A tryptophan on a β-strand, flanked by a histidine and a phenylalanine, marks this site on a rhodanese from Bacteriovoracales. The binder is a nanobody, and both chains are numbered sequentially, without an antibody scheme. All structures and binding effects here are computed, and none is measured.

Target: MHKVSSKEIAKDLAQGKIILIDVREKDEIQAGMIKDAHWFALSKFKANPSWKEEFKKLTKGKEILLYCRSGARSGRVKEILEKEGISAKNIGGYMHLKDQLPTTK

Starting nanobody: EVQLVESGGGLVQAGGSLRLSCAASGSNFSGHAMRWYRQAPGKQRELVASILASGVIYYVDSVKGRFTISRDNAENTLYLQMNSLKPEDTAVYYCWDSDPYGLGEEYWGQGTQVTVSS

The predicted pose of the binder on its target:
């Protein structure tokens, strides 16, 4: 998993250089997520082949940073993306990141 | 449905000031990152300023110290205070919003013309 600077993440988010993606499910993000992250649940990658077009539109021109609860699901999403030629970084879990970055709750 | 409406543009002499507003309807944008872009004639649209949901603010170097982005969450309105205006600031200014729970939808206003005469 990639270690990240919260100051660098905030700067890159504000400049539109990166996108931070929460791949957890709805009930988890309703209990709190990292501010300025975008929600795109792991289940969306499985449910419908249209995810490729939706995800590419969401992430166009940006470096992709993924997180989930512990890092396992975001590692799995990284593998799915790599099979499609899409580079992404797994930055770990919400449990750790919430101590470093502002959250919605 | 989100609608963004910019206002406050106009003709101003170099050194002058303008305050742009972007009124949002159809959603509460307090949890969104919002941005101002501008597009000069014959050029590509460029980022001017951003304000994150976290409150972090960014300005492109050419406007830093002259422009101030802010928002009023109670009024669902984004602002850009533009001071010490220069002819190179002449452009159509666009408000931008993105829903973090959406599917990559970006919302743009219609734009407001700013013209700075020398």
């Amino acid at each position: 998993m990639h270690k990240v600077s919260s100051k660098e993440i905030a700067k890159d988010l504000a400049q539109g250089k990166i996108i931070l993606i929460d791949v957890r499910e709805k009930d988890e993000i309703q209990a709190g997520m990292i501010k300025d992250a975008h929600w795109f649940a792991l289940s969306k990658f499985k449910a419908n082949p249209s995810w490729k077009e939706e995800f590419k539109k969401l992430t166009k021109g940006k470096e992709i940073l993924l997180y989930c609860r512990s890092g396992a699901r975001s590692g799995r999403v990284k593998e799915i993306l790599e099979k499609e030629g899409i580079s992404a970084k797994n930055i770990g879990g919400y449990m750790h990141l919430k101590d470093q970055l502002p959250t919605t709750k | 449905e989100v609608q963004l409406v910019e206002s406050g543009g106009g003709l101003v002499q170099a050194g002058g000031s303008l305050r742009l507003s972007c009124a949002a309807s159809g959603s509460n944008f307090s949890g969104h990152a919002m941005r101002w872009y501008r597009q000069a004639p014959g050029k590509q649209r460029e980022l001017v300023a951003s304000i994150l949901a976290s409150g972090v603010i960014y300005y492109v170097d050419s406007v830093k110290g002259r422009f101030t982005i802010s928002r009023d969450n109670a009024e669902n309105t984004l602002y850009l205070q533009m001071n010490s205006l220069k002819p190179e600031d002449t452009a159509v200014y666009y408000c931008w919003d993105s829903d973090p729970y959406g599917l990559g939808e970006e919302y743009w206003g219609q734009g407001t013309q700013v013209t700075v005469s020398s």

Initially, the binder's CDR2 lies against the target's helical A14 and the loop carrying D36, while CDR3 meets the strand at H38 and W39. This design is our baseline until a change improves on it.

The first trial is E105W, in CDR3, where the glutamate makes no lasting contact with the target. The prediction is tighter binding, and W105 is carried forward. The indole lies on the target's F40 and L58, probably burying hydrophobic surface that the glutamate left unused.

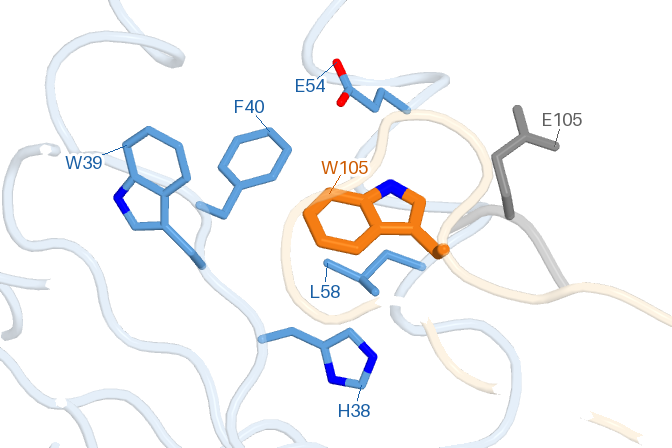
E105W near the target's H38, W39, F40, E54 and L58, with the old side chain gray, the new one orange and target residues blue. These views use one predicted model apiece and draw its polar contacts as dashes; the description keeps to bonds found in a majority of the models.

L52F changes a CDR2 leucine that rests on the target's L13, A14 and D36. Against the baseline, it is predicted to leave a far poorer binder. No reliable pose emerges, so I can only suspect that the ring is a bad fit for this space.

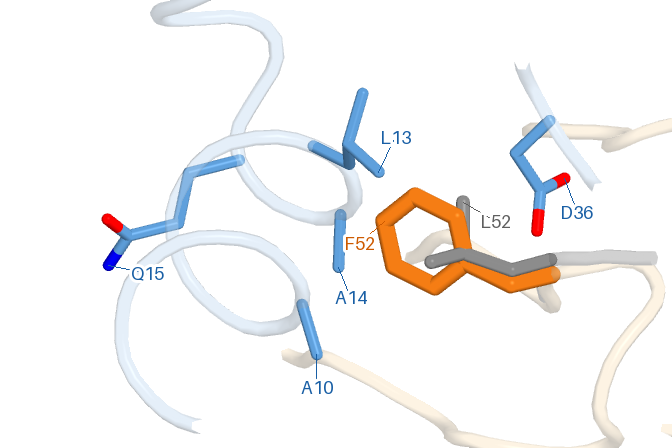
L52F laid onto the earlier pose, beside the target's A10, L13, A14, Q15 and D36.

Y58H replaces the CDR2 tyrosine covering the target's A14 and Q15. It is a setback for predicted binding. Histidine touches the same residues, but its smaller, more polar ring may cover them less well.

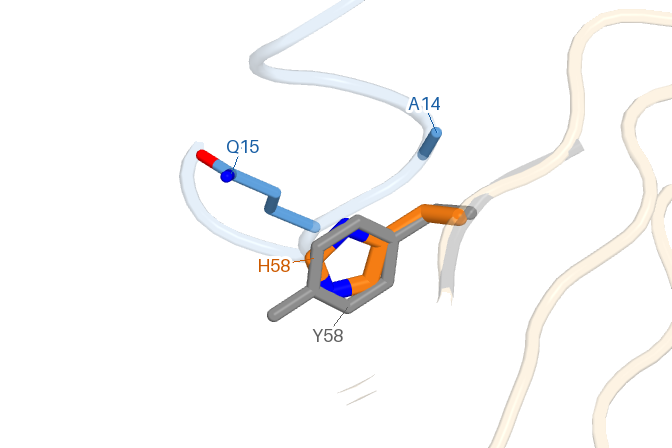
Y58H beside the target's A14 and Q15.

Y58T puts a short, branched side chain in place of that tyrosine over A14 and Q15. Modelled binding is looser than the baseline's. Both contacts persist again, which suggests that the extent of the packing matters.

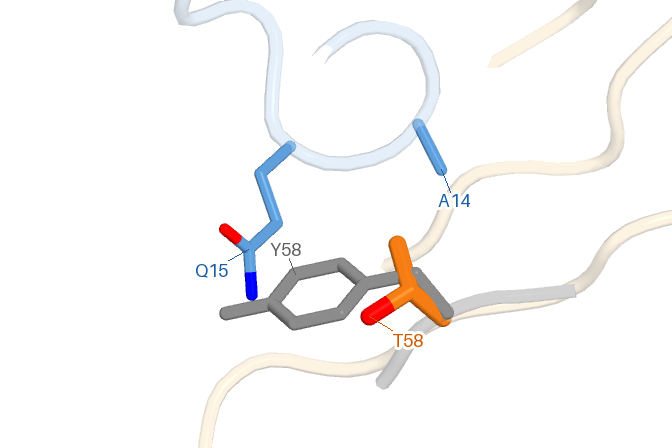
Y58T with the target's A14 and Q15.

W105F trims the binder's tryptophan on the target's F40 and L58. The nanobody is expected to bind less well, so tryptophan stays. Phenylalanine touches the target's L58 and E54 but loses F40, apparently too small to span the patch.

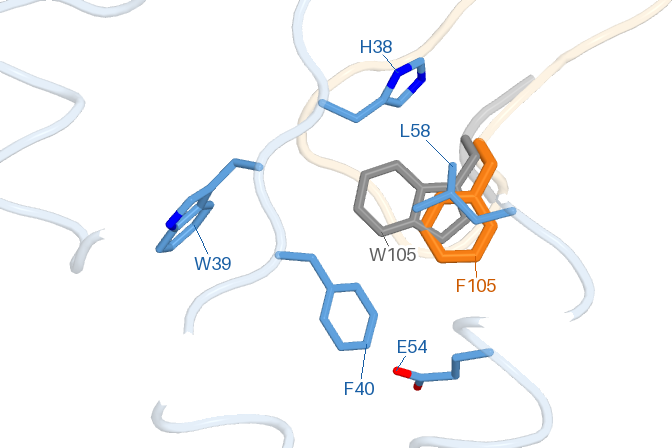
W105F among the target's H38, W39, F40, E54 and L58.

Y58L tries an aliphatic side chain where the binder's tyrosine meets A14 and Q15. This is a large computed setback. Leucine keeps both contacts and the binder's L52 and V56 gain packing on the target's A10, but binder S54 loses a hydrogen bond to D36. Perhaps CDR2 sits differently without the broad ring, which none of these substitutes matches.

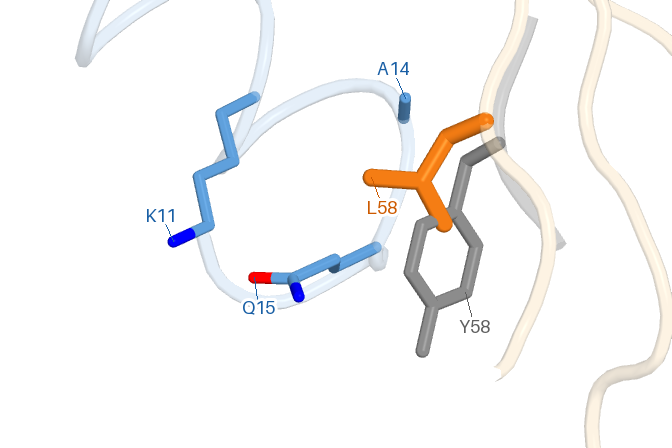
Y58L near the target's K11, A14 and Q15.

Y101G removes the CDR3 side chain lying on the target's I29, M33 and W39. Predicted binding is much looser than the baseline's. Glycine only grazes W39, so the likely cost is an uncovered hydrophobic patch, perhaps with a floppier loop.

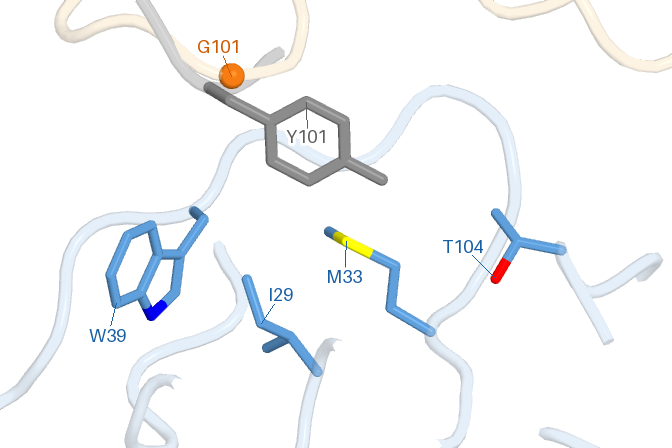
Y101G with the target's I29, M33, W39 and T104.

W105V shortens the binder's tryptophan on the target's F40 and L58. It is predicted to leave a poorer binder. Valine holds no persistent contact, and a new salt bridge from binder E106 to target K62 evidently does not compensate. As with phenylalanine, reach seems to be lacking.

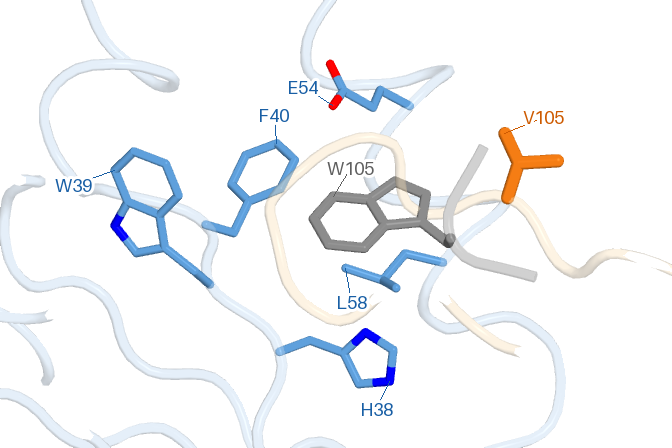
W105V near the target's H38, W39, F40, E54 and L58.

P100S alters a CDR3 proline whose backbone hydrogen-bonds to that of the target's W39. Modelled binding suffers badly, and proline stays. Serine touches D36 instead, and the backbone bond is gone. Proline's restricted geometry probably holds the loop in register with the strand.

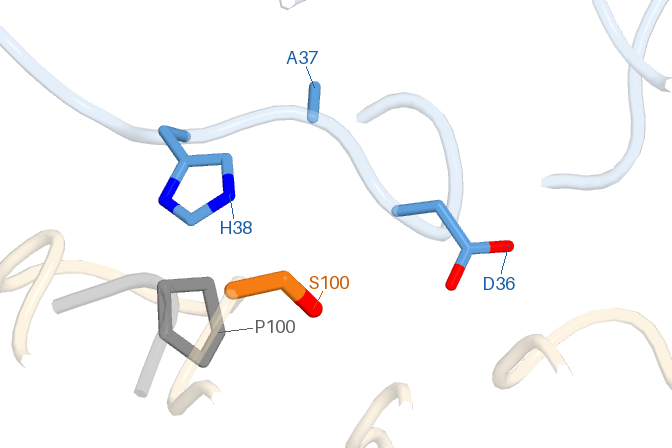
P100S beside the target's D36, A37 and H38.

S50H enlarges a CDR2 serine that touches the target's A14 and hydrogen-bonds to its backbone. Compared with the baseline, it gives much weaker predicted binding. The complex cannot be placed with confidence, plausibly because an imidazole is too bulky so close to the helix.

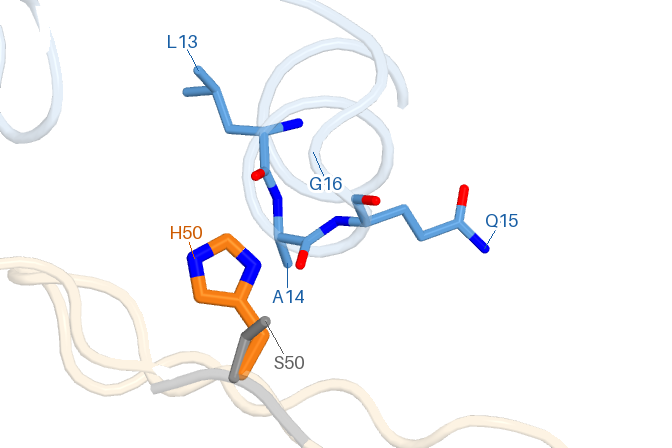
S50H laid onto the earlier pose, by the target's L13, A14, Q15 and G16.

S50T adds a methyl group to that same serine on A14. It is predicted to make a better binder, and T50 joins W105 in the baseline. The hydrogen bond and packing on A14 survive. Elsewhere, binder W105 gains the target's I19 and binder S54 loses a hydrogen bond to D36. The methyl may snug the fit while sparing the hydroxyl, though the contacts do not settle this.

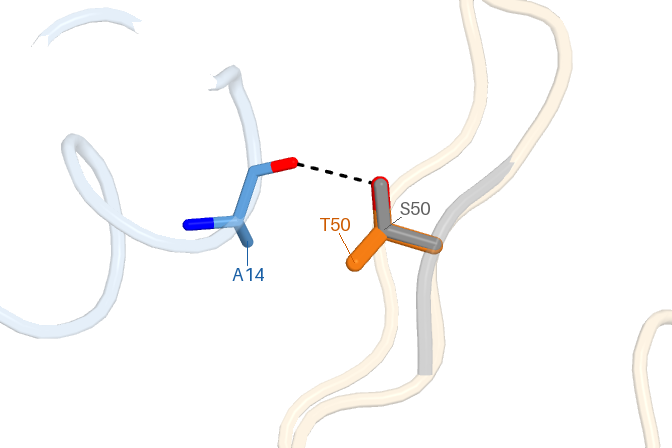
S50T against the target's A14.

L52I swaps the binder's leucine on L13, A14 and D36 for its isomer. Computed binding takes a severe setback, and leucine stays. There is no trustworthy pose to inspect, but with size unchanged, I suspect the branch nearer the backbone.

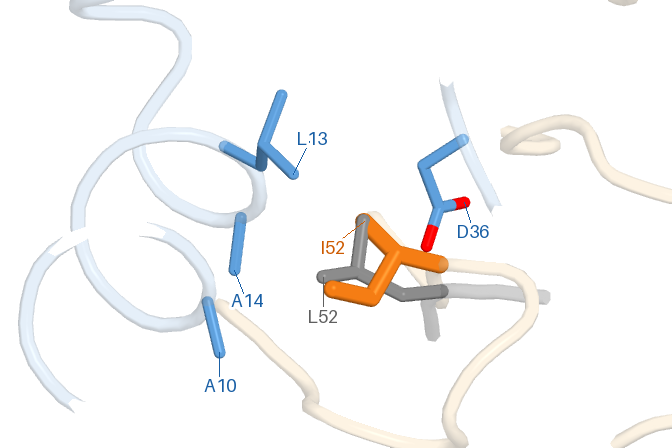
L52I with the target's A10, L13, A14 and D36.

A53R lengthens a CDR2 alanine whose backbone hydrogen-bonds to the target's D36. Predicted binding is far looser than the baseline's. Arginine keeps that bond, packs on the target's K35 and bonds to its backbone, and binder S54 regains its bond to D36. However, binder W105 loses I19, H38 and F40, so the local gains may come at the price of unseating CDR3.

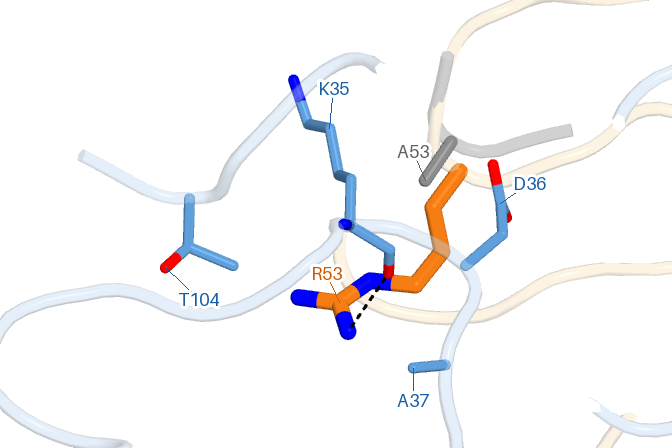
A53R near the target's K35, D36, A37 and T104.

S54E changes the CDR2 serine that touches the target's P102 and bonds to D36 through its backbone. It is expected to leave a much poorer binder. Glutamate still touches P102 but loses the bond and brings its negative charge close to D36, a likely repulsion. Binder W105 also slips off I19 and H38.

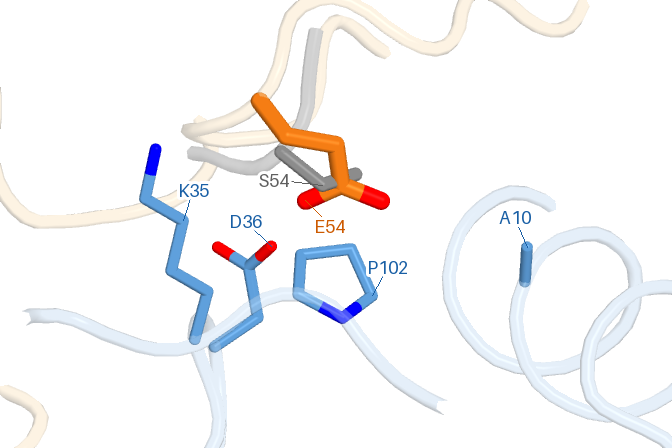
S54E beside the target's A10, K35, D36 and P102.

L52G strips away the binder's leucine side chain on L13, A14 and D36. This is a major setback for predicted binding, again without a dependable pose. Since larger, isomeric and absent side chains all fare badly, leucine's particular shape seems to matter.

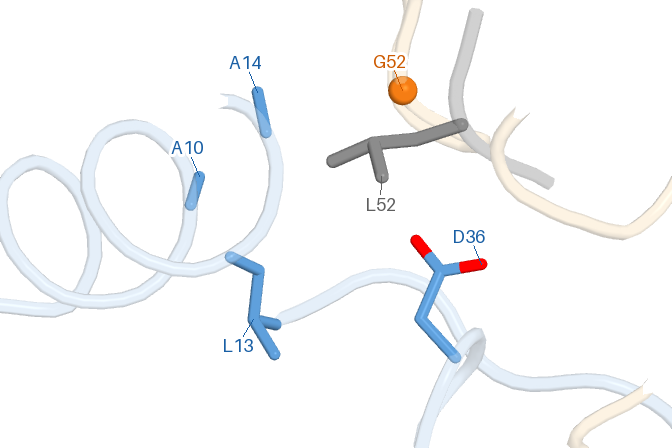
L52G with the target's A10, L13, A14 and D36.

L103P replaces a CDR3 leucine that only brushes the target's E54. Modelled binding is tighter than the baseline's, and the change is kept. Proline scarcely touches E54 either, but binder W105 now packs against and hydrogen-bonds to that glutamate, giving up I19. The benefit is probably indirect, with a stiffer loop repositioning the indole.

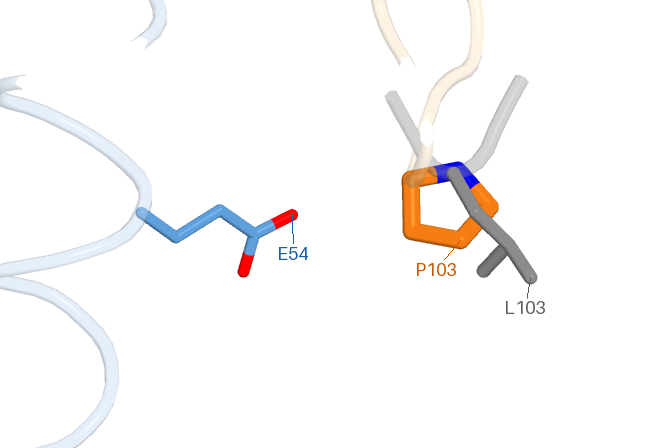
L103P near the target's E54.

The best design overall combines E105W, S50T and L103P, and is predicted to bind far better than the starting nanobody, with a confidently modelled interface.

Final nanobody: EVQLVESGGGLVQAGGSLRLSCAASGSNFSGHAMRWYRQAPGKQRELVATILASGVIYYVDSVKGRFTISRDNAENTLYLQMNSLKPEDTAVYYCWDSDPYGPGWEYWGQGTQVTVSS

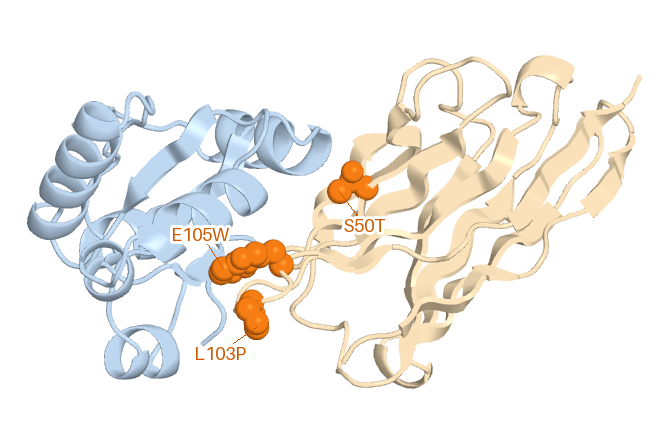
The whole final complex, with the target pale blue, the binder pale orange and side chains that differ from the start as orange spheres.

On this target, the predictions favor close-fitting CDR2 side chains against the helix bearing A14. That means a small hydroxyl at binder position 50, preferably threonine, leucine at 52 and tyrosine at 58. Binder positions 53 and 54 do best staying small, with their backbones bonded to the target's D36. The binder's R35, L47, V56 and S98 also make contacts, but go untested.

In CDR3, the predictions favor large aromatics on a constrained loop. Tyrosine at 101 covers the target's I29 and W39, and tryptophan at 105 spans its H38, F40, E54 and L58. Prolines at 100 and 103 appear to set the loop's shape, with P100 bonded to the backbone of W39. They argue against shrinking the aromatics, reshaping L52, adding much bulk at binder positions 50 or 53, and placing an acid beside the target's D36.